An arginine projected from a helix in the middle of this site, with a charged tip and a long stem bordering a patch of hydrophobic side chains. It belonged to the target, large ribosomal subunit protein mL53 from Trichinella. All structures and changes in binding described here were predicted, and none was measured.

Target sequence: MPLLWQRIRSGVRWHPNEQAAKAAAAMTLKSVKSICVRFDPFSAGNRSIREFLNVAMSDRCIQTNMNCRVTTEIKNDRSKPTLEVQFENGLNLICNSFNMSLLDLLRVFNKYSTSVQMQSKK

Starting minibinder, 91 residues: QHPDWSLPGLSEEKQGQVIILAFIFAGDNIEMFLRLHEAASRVALRYEGSDDELAALAEIGDAMLPVIREELGDDPAIIATFRRRMRRIMQ

In silico complex, binder last:
Amino acid sequence: MPLLWQRIRSGVRWHPNEQAAKAAAAMTLKSVKSICVRFDPFSAGNRSIREFLNVAMSDRCIQTNMNCRVTTEIKNDRSKPTLEVQFENGLNLICNSFNMSLLDLLRVFNKYSTSVQMQSKK
Amino acid sequence: QHPDWSLPGLSEEKQGQVIILAFIFAGDNIEMFLRLHEAASRVALRYEGSDDELAALAEIGDAMLPVIREELGDDPAIIATFRRRMRRIMQ
């Protein structure tokens, strides 16, 4: 599987595997108020949260909600990365991403994103 | 030393977006991340206290681009992707 920077360099769309690609294509920010990522650049275990951010900040996802606020808290204490998503209905999703694959993160995100969107249909 | 990753001269939202962009493009290459952050920080310090965040972001993008070219190659698609994401931060 090509390295992330090689895929960015070539301009080829990134597709880590079929299930992850399908989950990434389903990702939408419509129900999302904000995303906060916390990571230490010197720590291990950042790959999945980095890959998640690359999908979330893609042109397609950004266009689904241009008002979604994305922030970061960069650590220097070797702490493990975390992803926090605040949804429009007040739900907060917090993931300790260090042992979660990209697919794990996307599945959890899409589950709650869909749930919040179904509630707002009313 | 505990590095100060902040980018003074930028709002908290914009500095987070710039740092995330550096994080994405560097991938697992920590030295590239540090180079991207250093390039951004040098510009941001010159804009500390300024009201012109758009000018700061434009110059930050220009400062980061040579690092992108050197580390990832002079590939038009990579450069276009970086420029497009940087422009979105500026909006």

That arginine was target R50. In the starting model, binder F23 on helix 1 lay against it and against target F39, N46, I49 and L53, while binder D28 formed salt bridges with target R47 and R50. Binder W5 and helix 2 covered the target loop around P41 and F42, and arginines on binder helix 4 reached target N54 and D59. Each variant was made from the current lead, initially this design, and compared with it.

The first variant combined G27→D and I78→V, and predicted binding was essentially unchanged. Binder G27, in the loop after helix 1, had hydrogen-bonded to target R50 through its backbone. Aspartate kept that bond and added a salt bridge, which may have been worth little because binder D28 already paired with the same arginine. Position 78 on helix 4 had no steady target contact with either side chain. Neither edit was kept.

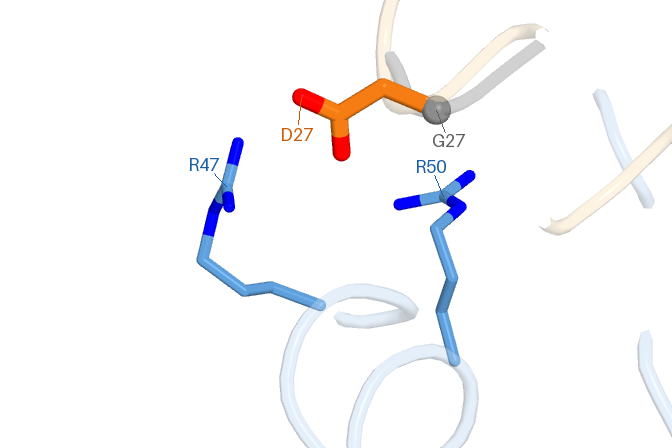
Binder G27→D beside target R47 and R50, with the old side chain in gray, the new one in orange and target residues in blue. Dashes in these pictures mark polar contacts in a single prediction; the description keeps to bonds found in a majority of the models.

D75→K left predicted affinity about where it was. This binder loop position made no lasting contact with the target before or after, which probably explained its tolerance of a charge reversal. Nearby, binder L72 came against target R9, but the starting design remained the current lead.

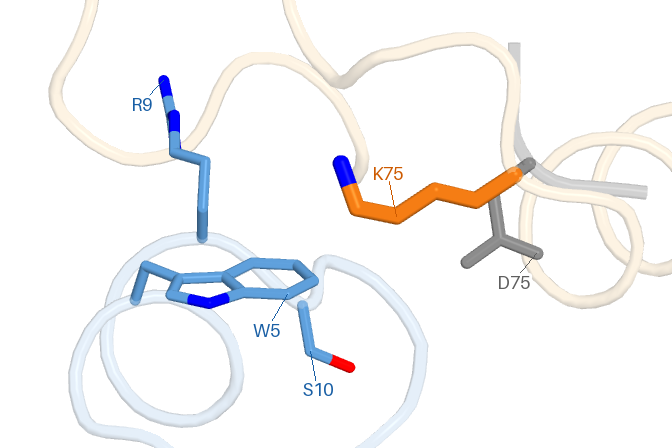
Binder D75→K with target W5, R9 and S10.

With E12→K and I19→H, both on helix 1, predicted binding was stronger. Binder I19 had rested on target strand residues T72 and I74. Histidine preserved those contacts, and its polar ring added a hydrogen bond to T72 that an isoleucine side chain could not make. Position 12 stayed out of the interface. The pose also shifted, bringing binder F25 onto target W5 and binder F33 onto target F39, while binder I20 left target M57. The gain could not be assigned to either edit alone, and both were carried into the current lead.

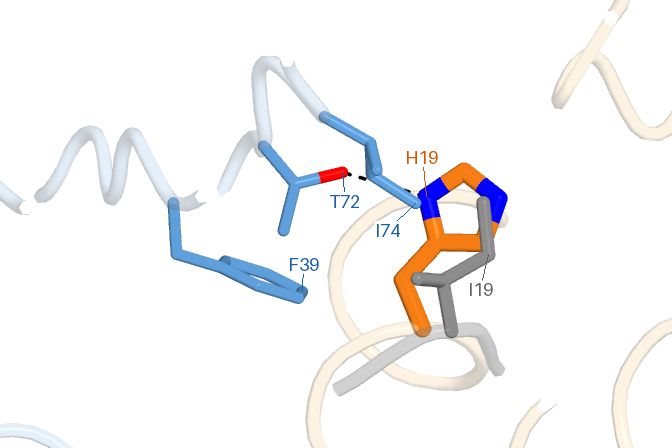
Binder I19→H with target F39, T72 and I74.

Pairing H2→F with F33→Y made no appreciable difference to predicted affinity. In the binder's N-terminal loop, H2 had only grazed target N76, whereas the larger phenylalanine lay against target N76 and R78. On helix 2, tyrosine at 33 kept the contact with target P41 but lost F39. The binder moved, gaining contacts with target F42 and M57 and giving up the hydrogen bonds from its H19 to target T72 and from its F23 backbone to target R50. Gains and losses may have cancelled, and the edits were dropped.

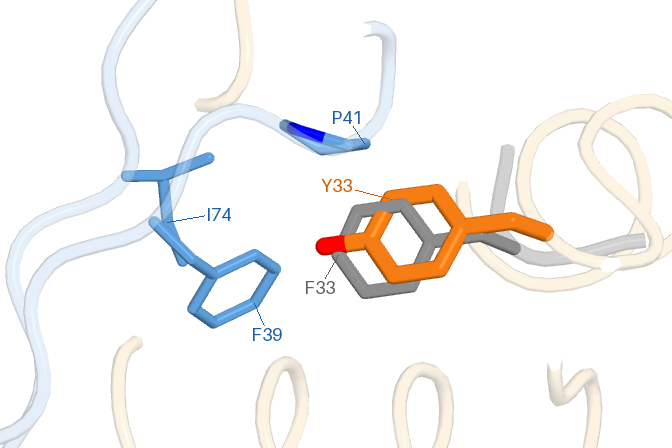
Binder F33→Y with target F39, P41 and I74.

The modelled interface neither improved nor deteriorated with F25→Y and I30→K. Tyrosine at 25 on helix 1 lost the contact that phenylalanine had made with target W5. Lysine at 30 on helix 2 still leaned on target F42, plausibly because its methylene chain could stand in for isoleucine. In the shifted pose, the binder's N-terminal loop found new hydrogen bonds to target K75 and N76, while earlier ones from binder W5, H19 and F23 disappeared. The current lead stood.

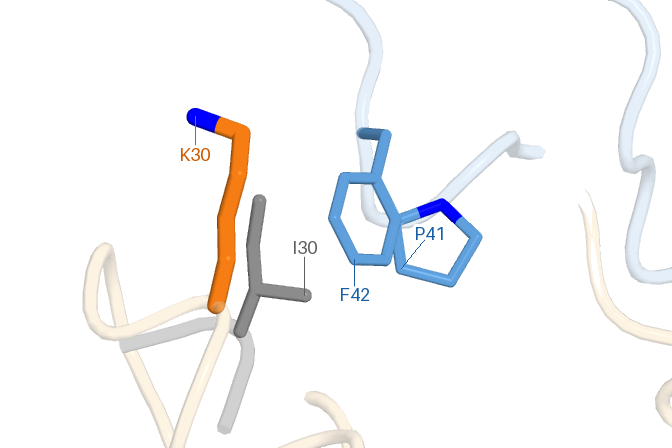
Binder I30→K next to target P41 and F42.

D28→E made predicted binding much weaker. The aspartate, in the loop between binder helices 1 and 2, had bridged target R47 and R50. The glutamate variant could not be placed reliably on the target, so its contacts were unknown. Since the charge was the same and the side chain just one methylene longer, the likely lesson was that these arginines needed a carboxylate at a particular reach from the backbone. Aspartate stayed.

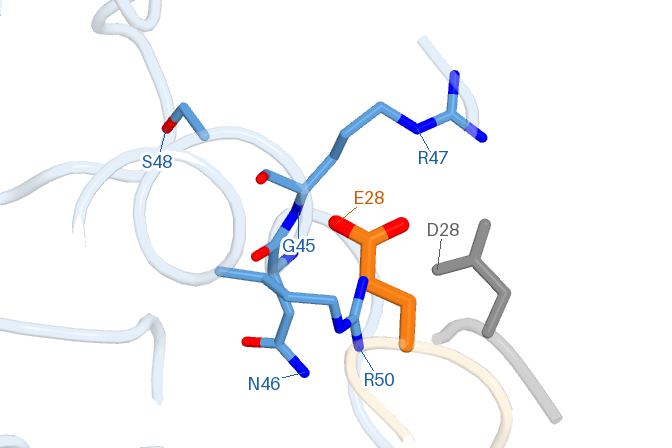
Binder D28→E, laid onto the earlier design's pose, with target N46, R47, S48 and R50.

Next came S41→R with L72→A, and the modelled interface improved. Binder position 41 on helix 2 had no steady partner as either residue, and shortening L72 on helix 3 removed only a glancing contact with target Q6. Elsewhere, binder P3 settled on target F42 and binder I20 reached target V70 and T71, while binder H19 lost both its hydrogen bond and its packing with target T72. The contacts at the edited positions did not explain the result, so the effect may have been indirect. Both edits joined the current lead.

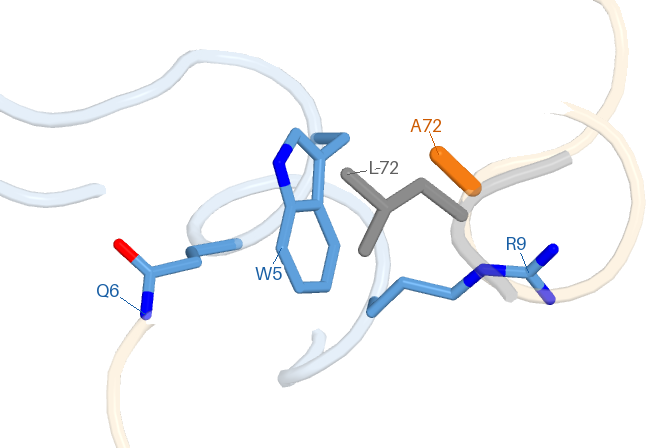
Binder L72→A with target W5, Q6 and R9.

After H19→T, predicted affinity was much the same. Histidine by then touched only target I74, and threonine touched both T72 and I74. A small, branched side chain apparently served as well as the ring along this target strand, suggesting that histidine's particular chemistry was not essential. H19 was retained.

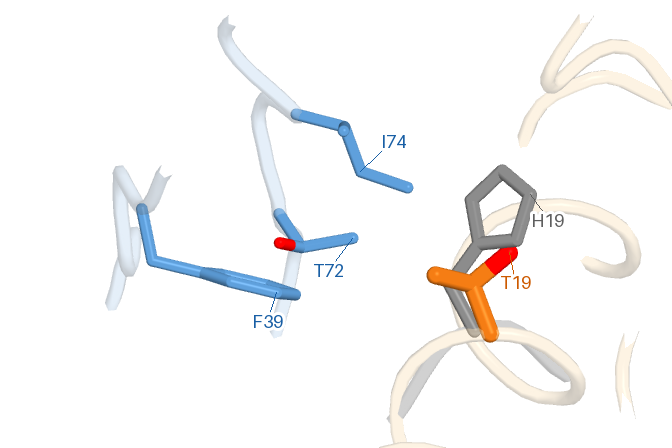
Binder H19→T with target F39, T72 and I74.

A variant carrying A26→T and A72→W came out level with the current lead in predicted binding. Position 26 at the end of helix 1 engaged the target with neither side chain, and at position 72, where alanine had no partner, even tryptophan merely brushed target R9. Binder I24 gained target M57, but binder P3, I20 and I30 lost their contacts with target F42, T71 and P41, respectively. The added bulk was not carried forward.

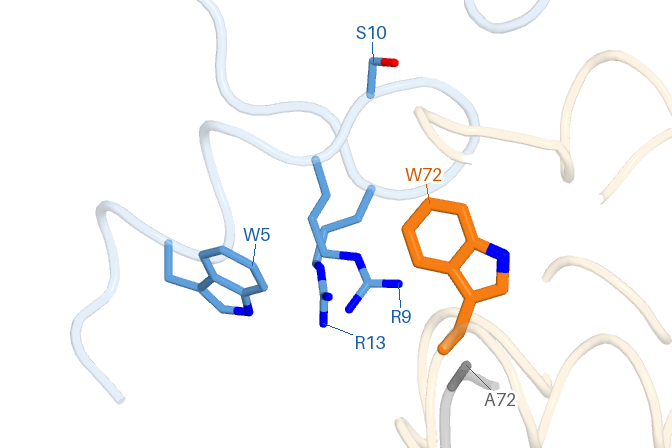
Binder A72→W with target W5, R9, S10 and R13.

G73→W produced no clear change in predicted affinity. Neither glycine nor tryptophan at this binder loop position held a contact with the target, and binder I78 lost one with target W5. A large aromatic ring presumably had little to offer without a surface to bury itself against, and glycine remained.

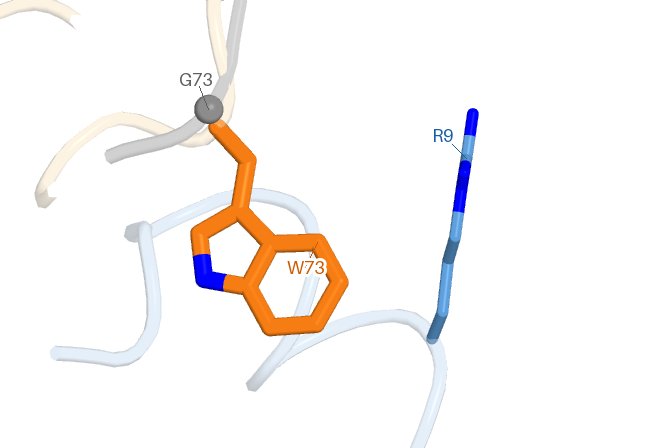
Binder G73→W with target R9.

With H19→W and I24→Y together, the modelled interface deteriorated sharply. Tryptophan at 19 spanned target T72 and I74, where histidine had met only I74. Binder I24 had fitted against target L53 and N54, and tyrosine kept only N54. The pose moved, and although helix 1 gained contacts with target T72 and M57, binder R84 lost its packing against target D59 and binder R85 its hydrogen bond to target N54. The bulkier helix 1 face may have disturbed the seating of helix 4, but either edit could have been responsible. Both were discarded.

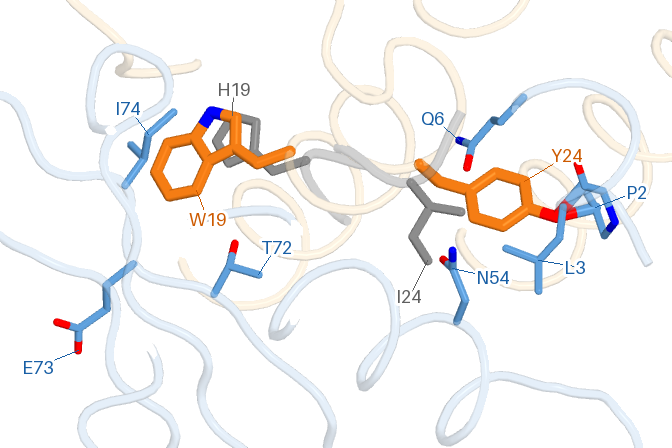
Binder I24→Y and H19→W with target residues including L3, Q6, N54, T72 and I74.

Predicted affinity was lower for I20→V combined with F33→Y. Binder I20 on helix 1 had lain along target V70, T71 and T72. Valine kept T72 and exchanged the others for target M57, and the backbone of binder G16 gained a hydrogen bond to target T72. Tyrosine at 33 met target F39 and P41 just as phenylalanine had. These contacts gave no clear cause. F33→Y had appeared in a neutral variant earlier, but with another partner edit and another lead, so valine could not be singled out. The current lead was unchanged.

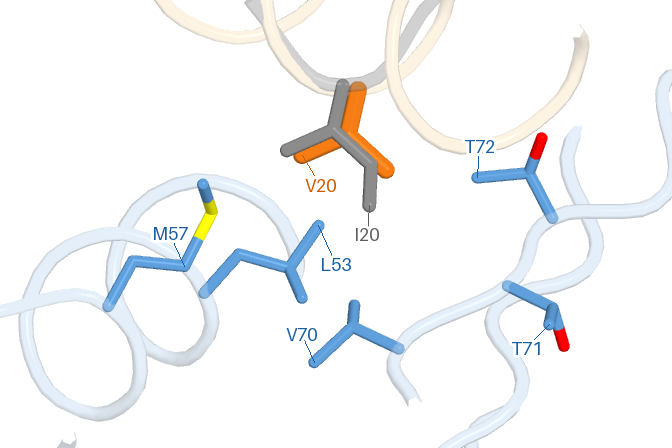
Binder I20→V with target L53, M57, V70, T71 and T72.

F23→H plus A26→V gave far weaker predicted binding. Binder F23 had occupied the patch formed by target F39, N46, I49, R50 and L53, whereas binder A26 had no steady target contact. No trustworthy pose emerged for the variant. Putting a smaller, polar ring into largely hydrophobic surroundings was the likelier cause, although a branched valine at the end of helix 1 could have contributed. Neither edit went forward.

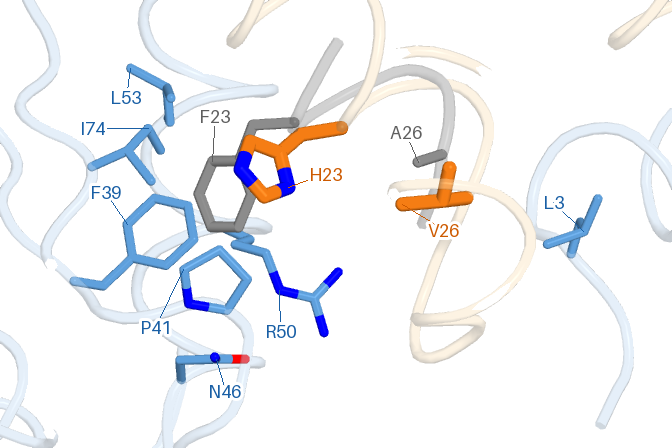
Binder F23→H and A26→V with target residues including F39, N46, R50 and L53.

The single edit W5→I lowered predicted affinity greatly. From the N-terminal loop, binder W5 had stretched across target P41, F42 and I74, and isoleucine reached only I74. Binder H2 and F33 picked up target F42, but H2 lost its hydrogen bond to target N76, F33 left target F39, and binder I30 left target P41. The broad indole seemed to span the target's loop and strand in a way that a compact hydrophobic side chain could not. Tryptophan was kept.

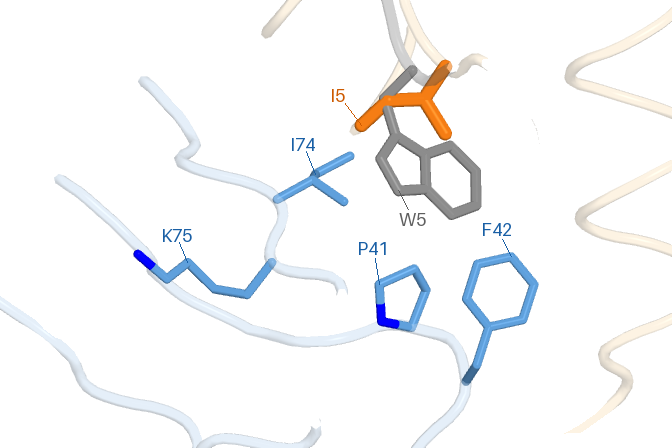
Binder W5→I with target P41, F42, I74 and K75.

When I20→A was tried alone, predicted binding became stronger. Alanine gave up the isoleucine's contacts with target V70, T71 and T72 and touched target M57. The pose shifted, and backbone hydrogen bonds appeared from binder E13 and Q17 to target T71 and from binder G16 to target T72, while binder I78 parted from target W5. Removing the branched side chain probably let helix 1 settle closer to the target strand. Valine, still branched, may not have made enough room, though it was never tested alone. This variant became the current lead.

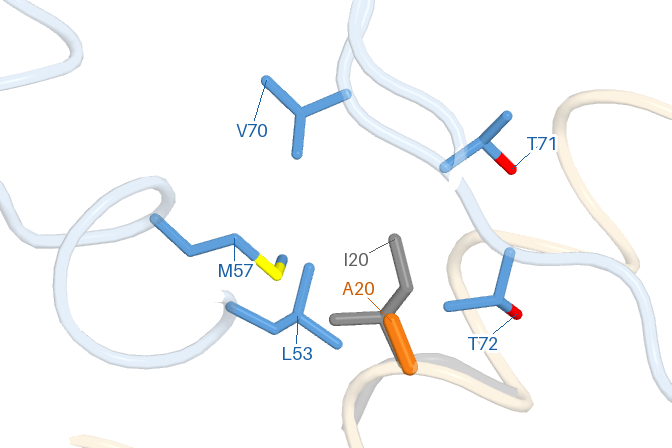
Binder I20→A with target L53, M57, V70, T71 and T72.

Combining E13→G with F23→V caused a large deterioration in the modelled interface. Binder E13 had rested against target R69 and made a backbone hydrogen bond with target T71, whereas glycine, which also tends to loosen helices, scarcely reached T71. Valine at 23 still met target F39, R50 and L53 but no longer N46 or I49. The binder shifted, gaining contacts with target K75 and M57 but losing the bond from its G16 to target T72 and some packing on target F39 and D59. An underfilled hydrophobic patch and a less stable helix were both plausible causes, and the edits were rejected.

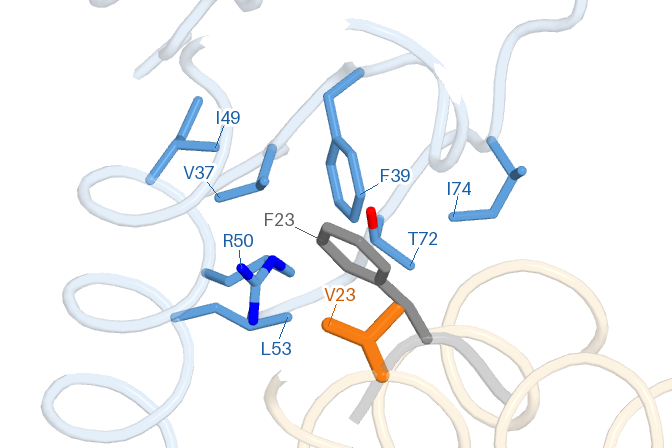
Binder F23→V with target residues including F39, I49, R50 and L53.

The best design overall was therefore the I20→A variant, which also carried E12→K, I19→H, S41→R and L72→A. Its predicted binding was far stronger than that of the start, and its interface was modelled with confidence.

Final sequence: QHPDWSLPGLSKEKQGQVHALAFIFAGDNIEMFLRLHEAARRVALRYEGSDDELAALAEIGDAMLPVIREEAGDDPAIIATFRRRMRRIMQ

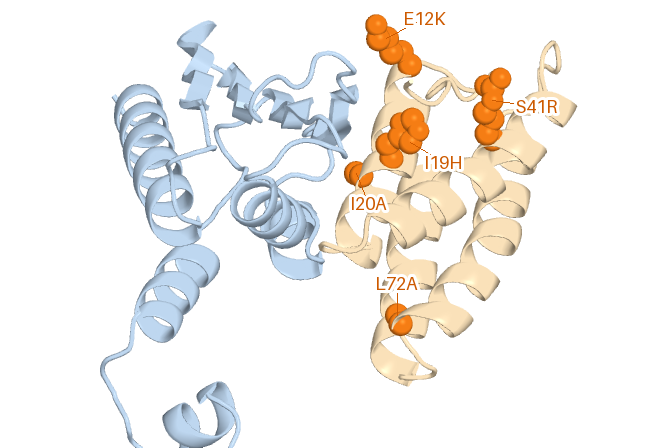
The whole final complex, with the target in pale blue, the binder in pale orange and the side chains that differ from the start as orange spheres.

For this target, the predictions favored a tryptophan at binder position 5 across target P41, F42 and I74, an aspartate at 28 facing target R47 and R50, and a small alanine at 20, where helix 1 approached the target strand. Each of those preferences rested on a single-edit comparison. They also favored phenylalanine at 23 in the patch around target F39, I49 and L53, although its replacements always came with a second edit. Around these, the best model had hydrophobic binder I24 against target L53, binder I30, F33 and L34 over the target's P41 and F42 loop, and binder R84, R85 and R88 engaging target N54 and D59, though those arginines were never varied.

Binder position 19 accepted histidine or threonine, and variants with extra charge at 27 or bulk at 72 or 73 brought no predicted gain. The predictions argued against lengthening the acid at 28, shrinking the aromatic at 5, placing a small or polar residue at 23, and loading positions 19 and 24 with large rings together.